# Mutations in a nanobody against a MoaD/ThiS family protein

## The site and the starting design

An exposed phenylalanine on a helix is the most distinctive feature of this site, offering a binder a broad, greasy, aromatic surface. It belongs to a MoaD/ThiS family protein from a Deltaproteobacteria bacterium, a family of small sulfur carriers with a ubiquitin-like fold. The binder is a nanobody. All structures and outcomes here are computed, and no experiment stands behind them.

Target sequence: MTSRKKRLSLRYVGHIAFLTGKSREAVELDETEDISDLIARLDERYPGLKDLFMPKGGVFNSRTGILVRRAGQPTFSVIDEGERVEDGDIITLW

Starting nanobody sequence: QVQLVESGGGLVQAGGSLRLSCAASESISSFDFMGWFRQAPGPEREFVATIALSDGSTYYRNSVKGRFTISRDNAKNTVYLQMNNMKPEDTAVYYCAAARQLSGNPDDFKTYWGQGTQVTVSS

Structure prediction before any mutation:
């Protein structure tokens, strides 16, 4: 009954790459975690990061973006903080 | 070698203002980004403000938005942080950082750091 993990490959671009000091990173989320949980986990590691995406009350910033590359599907933009992520997703934060 | 030298730190009364300067040893237009980070005792180093040097776009940590302004002077190879209406929670060592993409590899990103300047806000 333990939660399964999802392994994601992150790509950082622009201001996000500057803030994190990296271009790429792997992270693991619990099966039930979504994009907002990912951003929260990254903010713990890189304090201030969530403010670039969710400046007030979880509303996405129009000047940053999250792209998901998922096997068997066209790449898509995240427009909703509750967007699901799947194991093996490649996520670009720009 | 790239050197960044911060200045303008010190002691200020709550509600007061300070202006930090970060002088670079080369043209700041050679960087893609410059910005300010801060570290108080205990917590990790946190983002404060960034500026993209190609187009002047800026981002701020929410707790400083409206109070702090990042700006640049290309002629002086300097980036500034104007800090107004300062609060005790702004007390930290402030670090300047500059970064650029290394030629030949778009995934290679080099960040340079200053040595830091102490800012203390008394109540």
């Amino acid at each position: 009954m333990t939660s399964r993990k999802k392994r994601l490959s992150l790509r950082y671009v622009g201001h996000i790459a500057f803030l994190t000091g990296k271009s790429r990173e792997a992270v693991e989320l619990d099966e039930t975690e979504d994009i907002s949980d990912l951003i929260a986990r990254l903010d713990e590691r890189y304090p201030g990061l969530k403010d670039l995406f969710m400046p007030k009350g979880g509303v996405f910033n129009s000047r940053t973006g999250i792209l998901v590359r998922r096997a068997g599907q066209p790449t898509f933009s995240v427009i909703d903080e509750g967007e699901r992520v799947e194991d093996g997703d490649i996520i670009t934060l720009w | 070698q790239v050197q960044l030298v911060e200045s303008g730190g010190g002691l200020v009364q709550a509600g007061g203002s300070l202006r930090l300067s970060c002088a670079a040893s080369e043209s700041i237009s050679s960087f893609d980004f410059m910005g300010w980070f801060r570290q108080a005792p205990g917590p990790e180093r946190e983002f404060v403000a960034t500026i993209a040097l190609s187009d002047g776009s800026t981002y701020y940590r929410n707790s400083v938005k409206g109070r702090f302004t990042i700006s640049r002077d290309n002629a002086k190879n300097t980036v500034y942080l104007q800090m107004n209406n300062m609060k005790p929670e702004d007390t930290a060592v402030y670090y300047c950082a500059a970064a650029r993409q290394l030629s030949g590899n778009p995934d290679d990103f080099k960040t340079y750091w200053g040595q830091g300047t102490q800012v203390t806000v008394s109540s």

Residues are numbered sequentially along each chain, not by an antibody scheme. The phenylalanine is target Phe18. In the starting model it is surrounded by binder residues Phe33, Phe37, Thr50, Ala97, Ala99 and Phe109. Around this centre, binder Thr50 and Ser57 hydrogen-bond to target His15, and binder Asp107 forms a salt bridge with target Arg24. On the framework side, binder Glu44, Glu46 and Phe47 lie against target Pro47, while binder Asn62 holds target Asp51 and Pro55.

## Phe33→Ile

Binder Phe33, in CDR1, lies against target Gly14, His15 and Phe18. The mutation replaces its aromatic ring with a branched aliphatic chain. Predicted affinity is far lower, and the best design so far remains the starting one. The model finds no placement of this mutant that it can trust, so there are no new contacts to read. Loss of the flat ring beside Phe18 is a plausible cause.

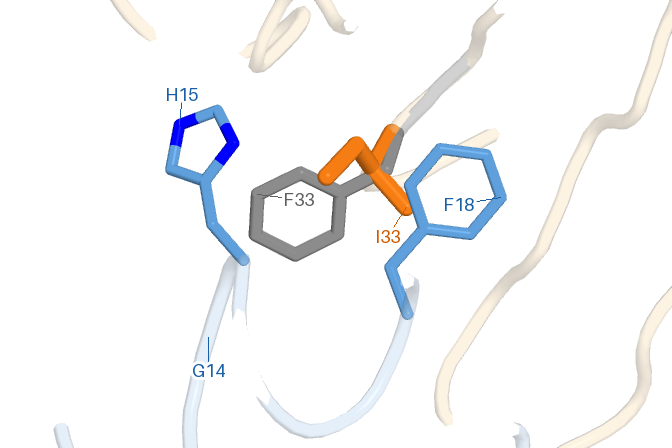
Binder Phe33→Ile laid onto the earlier design's pose, with the old side chain in gray, the new one in orange and target Gly14, His15 and Phe18 in blue. Each close-up shows one of several predicted models, with close polar atoms joined by dashes; some don't hold up in repeat predictions, and the text doesn't count them.

## Thr111→Asp

Binder Thr111, in CDR3, sits at the edge of the interface, making only slight contact with target Phe18 and Gly21. The mutation puts a negative charge there. The mutant falls far behind in the prediction, and the starting design is kept. Again the model settles on no reliable arrangement. A likely reason is that a charged group is poorly suited to a place beside the greasy ring of Phe18.

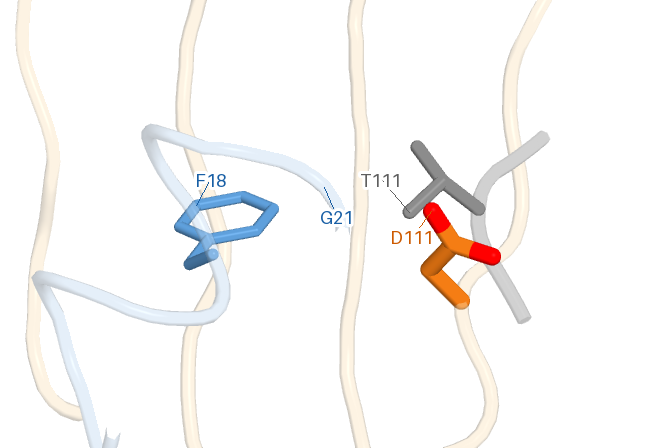
Binder Thr111→Asp, with target Phe18 and Gly21.

## Phe33→Leu

Here binder Phe33, which covers target Gly14, His15 and Phe18, becomes leucine, a flexible aliphatic residue. The change is predicted to be strongly deleterious, so the starting design stands. No dependable pose emerges. Leucine, like isoleucine, is greasy but not aromatic, which suggests that in this background greasiness alone does not replace the ring.

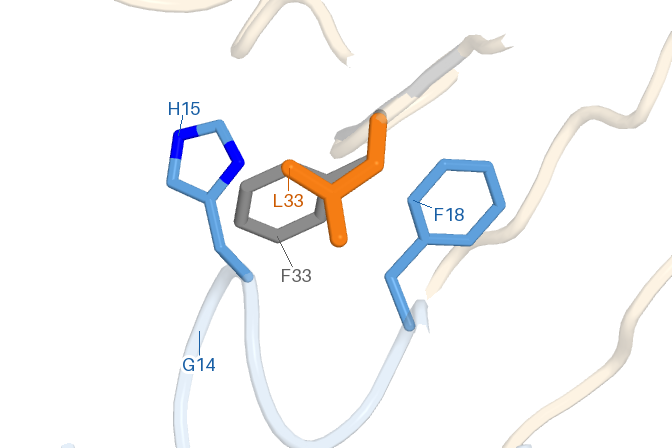
Binder Phe33→Leu laid onto the earlier design's pose, with target Gly14, His15 and Phe18.

## Ala97→Trp

Binder Ala97, in CDR3, rests its small methyl group on target Phe18. Tryptophan is aromatic too, but vastly larger. The mutant is predicted to bind much more weakly, and the best design so far does not change. The model cannot place the complex with confidence. The probable difficulty is bulk: the space that alanine fills next to Phe18 may be too small for a double ring.

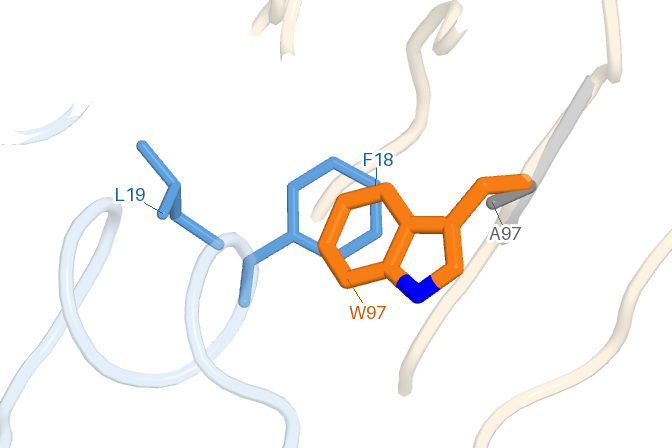
Binder Ala97→Trp laid onto the earlier design's pose, with target Phe18 and Leu19.

## Gly35→Arg

Binder Gly35, in CDR1, has no side chain and only grazes target Phe18. Arginine adds a long, positively charged one. The mutation is predicted to destabilize the complex severely, leaving the starting design in place. No trustworthy pose results. Both the size and the charge of arginine could be at fault, and this mutant alone cannot separate them.

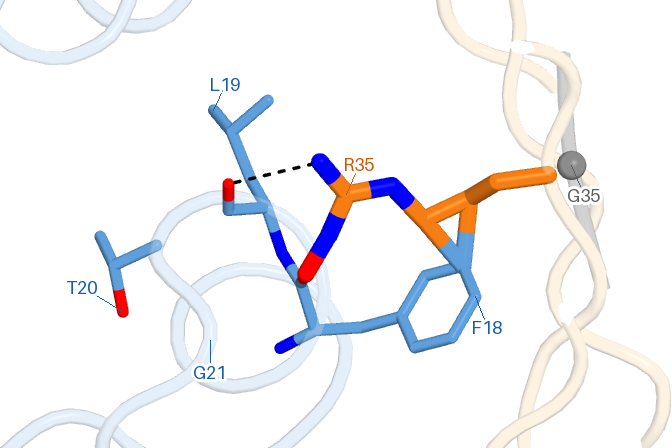
Binder Gly35→Arg, with target Phe18, Leu19, Thr20 and Gly21.

## Tyr59→Phe

Binder Tyr59, in CDR2, lies against target His15, Leu52 and Thr64, and its side chain hydrogen-bonds to the backbone of target Arg63. Phenylalanine keeps the ring and removes the hydroxyl. The mutation is predicted to be roughly neutral, and the starting design is retained. The ring still covers His15 and Leu52, but the contact with Thr64 and the hydrogen bond are gone. The preserved aromatic packing probably carries most of this residue's predicted contribution.

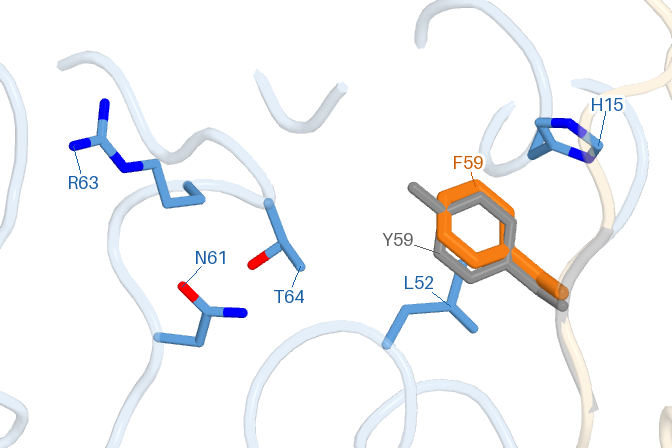
Binder Tyr59→Phe, with target His15, Leu52, Asn61, Arg63 and Thr64.

## Ser57→Arg

Binder Ser57, in CDR2, hydrogen-bonds to target His15. Arginine exchanges this short polar group for a long, positively charged one. The prediction shows little difference, so the starting design is still the reference. The hydrogen bond disappears and the new charge lies close to target Arg63, which is also positive. Elsewhere, binder Thr111 now packs against Phe18. That gain may offset the unfavourable pairing of like charges, though the contacts do not prove it.

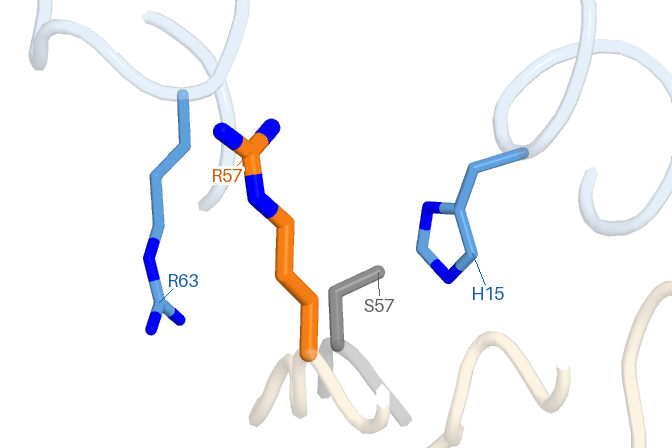
Binder Ser57→Arg, with target His15 and Arg63.

## Ala99→Phe

Binder Ala99, in CDR3, touches target Phe18 with its methyl group. The mutation provides a full aromatic ring. The mutant comes out ahead in the prediction and becomes the best design so far. Phe99 reaches target Gly14 and Ala17 as well as Phe18. Nearby, binder Phe109 gives up Phe18 for target Lys22 and Ser23, binder Asp107 also meets Ser23, and the hydrogen bond from Ser57 to His15 is lost. The larger greasy surface is the likely source of the gain.

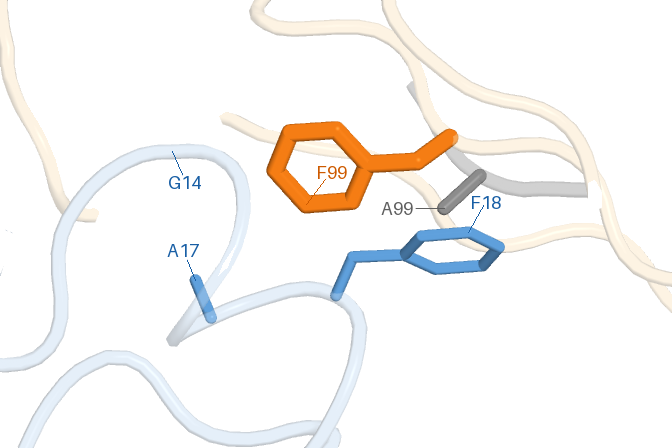
Binder Ala99→Phe, with target Gly14, Ala17 and Phe18.

## Phe33→Thr

From this point the background contains Phe99. Binder Phe33, which still covers target Gly14, His15 and Phe18, becomes threonine, which is small and polar. Predicted affinity is about level, and the Phe99 design is carried forward. Thr33 touches only Phe18. Binder Thr50 now packs against His15, while binder Arg61 loses its hydrogen bond to the backbone of target Pro47. The contacts do not fully explain why so much lost packing costs so little; the ring at position 99 may compensate.

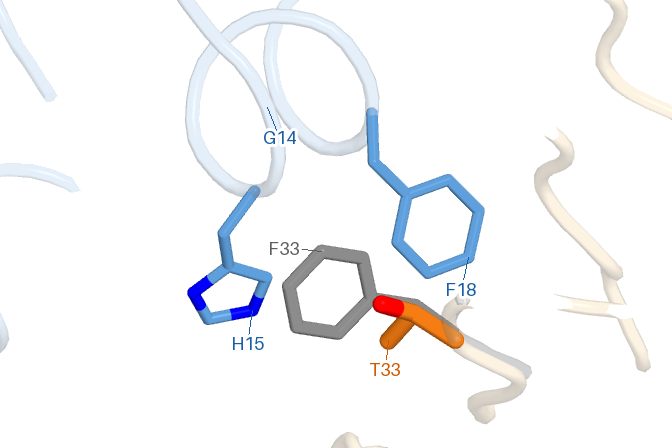
Binder Phe33→Thr, with target Gly14, His15 and Phe18.

## Gly35→Ser

Binder Gly35, which barely reaches target Phe18, gains a small hydroxyl-bearing side chain. The mutant is predicted to bind far more weakly, and the Phe99 design remains the best so far. Ser35 makes no lasting contact with the target, and the whole pose shifts. Binder Lys65 gains a salt bridge with target Asp51, but Glu46 leaves Pro47, Phe47 leaves Gly48, and Thr50 loses its hydrogen bond to His15. Since serine is small and uncharged, there may be little room here for any side chain.

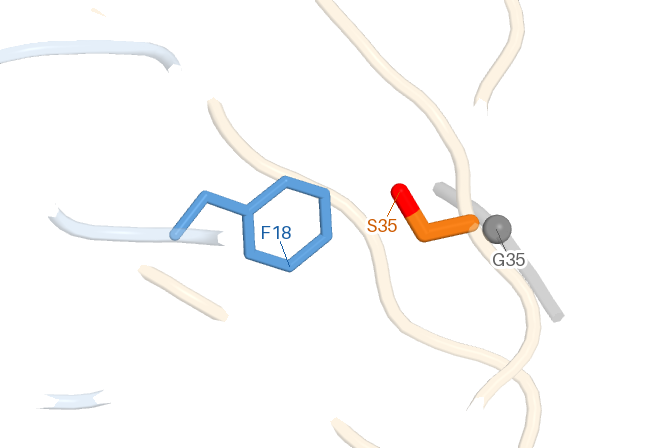
Binder Gly35→Ser, with target Phe18.

## Phe33→Tyr

Binder Phe33 again starts from its contacts with target Gly14, His15 and Phe18. Tyrosine retains the ring and adds a hydroxyl. The mutation is predicted to stabilize the complex, and the design with Tyr33 and Phe99 becomes the best so far. Tyr33 keeps all three contacts. Farther away, the backbone of binder Thr58 hydrogen-bonds to target Arg63, and binder Arg61 packs on Gly48 in place of its hydrogen bond to the Pro47 backbone. A ring with a polar edge may suit a site containing both Phe18 and His15, although the hydroxyl itself shows no new contact.

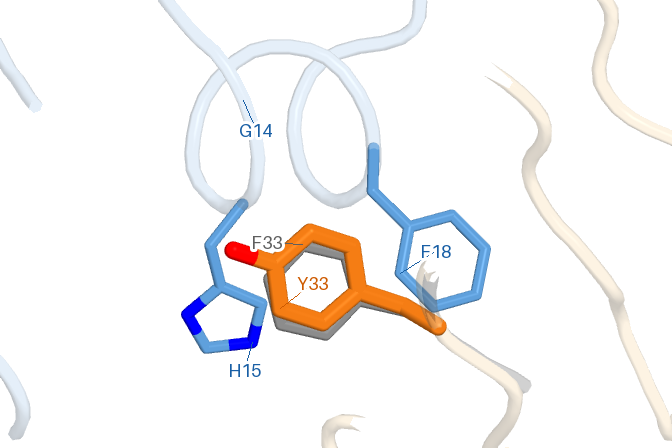
Binder Phe33→Tyr, with target Gly14, His15 and Phe18.

## Gly35→Ile

In the Tyr33 and Phe99 background, binder Gly35 still only brushes target Phe18. Isoleucine adds a branched, greasy side chain. Predicted affinity drops sharply, and the best design so far is unchanged. The model offers no convincing pose. Isoleucine has no charge, so bulk is the simplest explanation, in keeping with the results for arginine and serine.

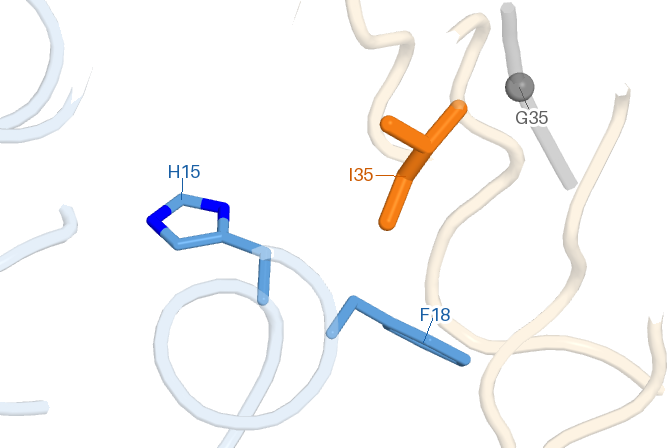
Binder Gly35→Ile, with target His15 and Phe18.

## Phe99→Val

Binder Phe99 covers target Gly14, Ala17 and Phe18. Valine is greasy but much smaller and has no ring. The mutation is predicted to be severely deleterious, and Phe99 is kept. Val99 touches only Phe18. Binder Thr50 loses its hydrogen bond to His15, Asp107 its packing on Ser23, and Thr111 its packing on Phe18. The short side chain probably leaves too much of the helix uncovered.

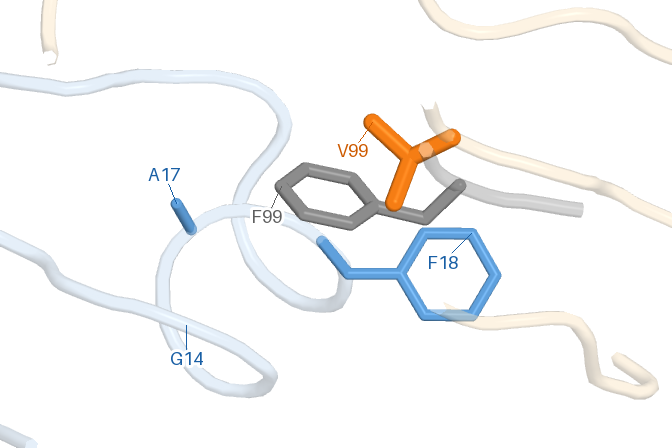
Binder Phe99→Val, with target Gly14, Ala17 and Phe18.

## Phe99→Leu

The same binder residue, with its contacts to target Gly14, Ala17 and Phe18, now becomes leucine, longer than valine but still not aromatic. This mutant comes out behind in the prediction, and the best design so far stays as it is. Leu99 keeps Phe18 alone. The side chain of binder Tyr33 gains a hydrogen bond to the backbone of His15, yet Thr50 loses its own bond to His15 and Thr111 leaves Phe18. Reduced reach is again the likely reason.

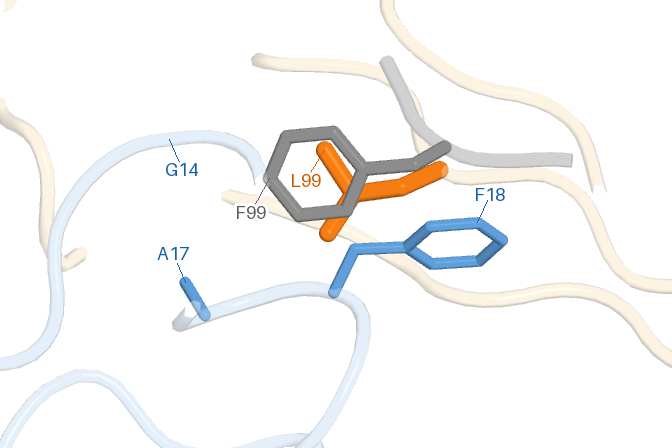
Binder Phe99→Leu, with target Gly14, Ala17 and Phe18.

## Tyr33→Ile

Binder Tyr33 packs against target Gly14, His15 and Phe18. Isoleucine removes both the ring and the hydroxyl. The mutant is predicted to bind more weakly, so Tyr33 is retained. Ile33 still meets His15 and Phe18 but loses Gly14, while binder Thr50 gains packing on His15. The missing aromatic surface is a reasonable explanation.

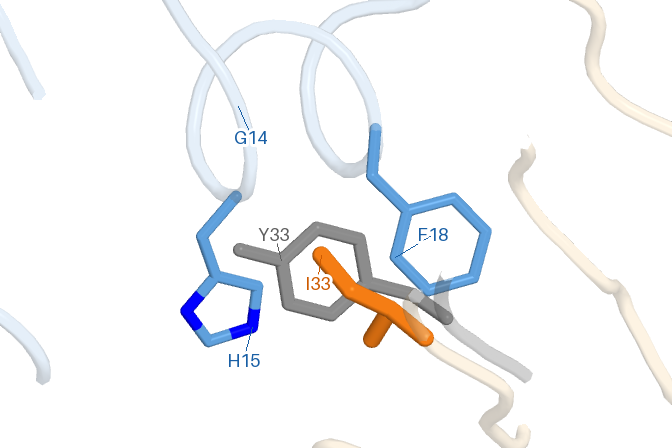
Binder Tyr33→Ile, with target Gly14, His15 and Phe18.

## Ala97→Val

Binder Ala97 rests on target Phe18. Valine enlarges it by two methyl groups. Predicted affinity is lower, and the best design so far is retained. Val97 still touches Phe18, and binder Tyr33 gains a side-chain hydrogen bond to the His15 backbone, but Phe99 loses Gly14 and Thr111 loses Phe18. Even modest extra bulk seems to disturb the neighbouring packing.

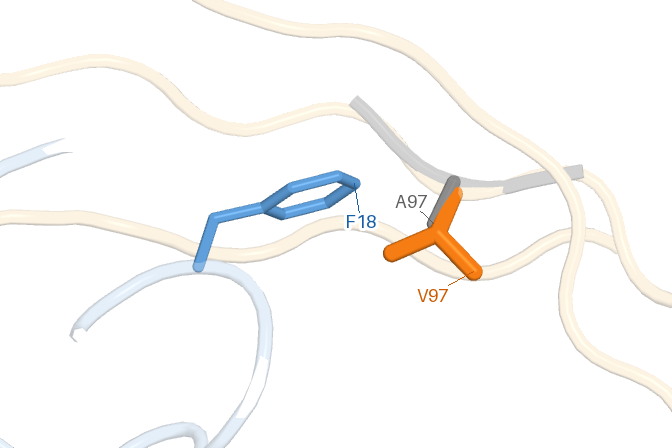
Binder Ala97→Val, with target Phe18.

## The best design overall

The best design overall carries Ala99→Phe + Phe33→Tyr, and its predicted affinity is far higher than that of the starting nanobody.

Final nanobody sequence: QVQLVESGGGLVQAGGSLRLSCAASESISSFDYMGWFRQAPGPEREFVATIALSDGSTYYRNSVKGRFTISRDNAKNTVYLQMNNMKPEDTAVYYCAAFRQLSGNPDDFKTYWGQGTQVTVSS

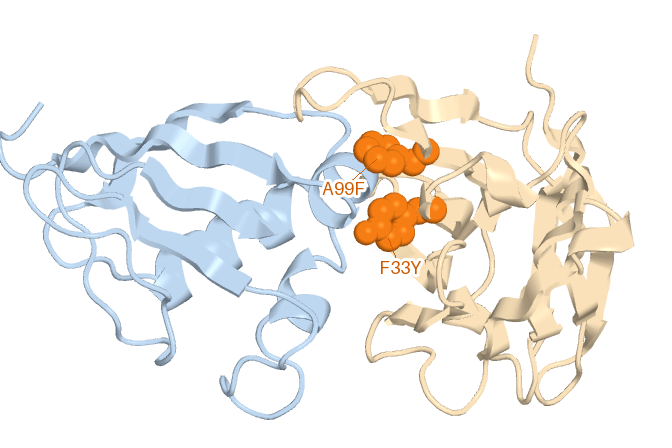
The whole final complex, with the target in pale blue, the binder in pale orange and the side chains that differ from the start as orange spheres.

## What this target wants from a binder

The predictions favor a binder that surrounds target Phe18 with closely fitted, mostly aromatic side chains. Position 99 wants a large ring: phenylalanine is predicted to outperform alanine, leucine and valine, and it alone spans Gly14, Ala17 and Phe18. Position 33 favors tyrosine, then phenylalanine. Isoleucine is unfavourable in both backgrounds tried, and leucine in the one where it appears. Threonine is about equal to phenylalanine once Phe99 is present, so the need for a ring at position 33 is not absolute.

Close to these rings, small residues matter. Position 97 favors alanine over valine and tryptophan, and position 35 favors glycine over serine, isoleucine and arginine. Position 111 tolerates threonine but not aspartate, a warning against negative charge at that spot beside Phe18.

The rim is more forgiving. Position 59 needs its ring more clearly than its hydroxyl, and position 57 accepts serine or arginine with little predicted difference, although positive charge near target Arg63 offers no evident benefit. Other contacts in the final model are sensible to preserve, but no mutation tests them: binder Asp107 with target Arg24 and Ser23, Phe47 with Pro47, Gly48 and Leu52, and Asn62 with Asp51. What to avoid, then, is added bulk at positions 35 and 97, shrinkage at position 99, and a negative charge at position 111.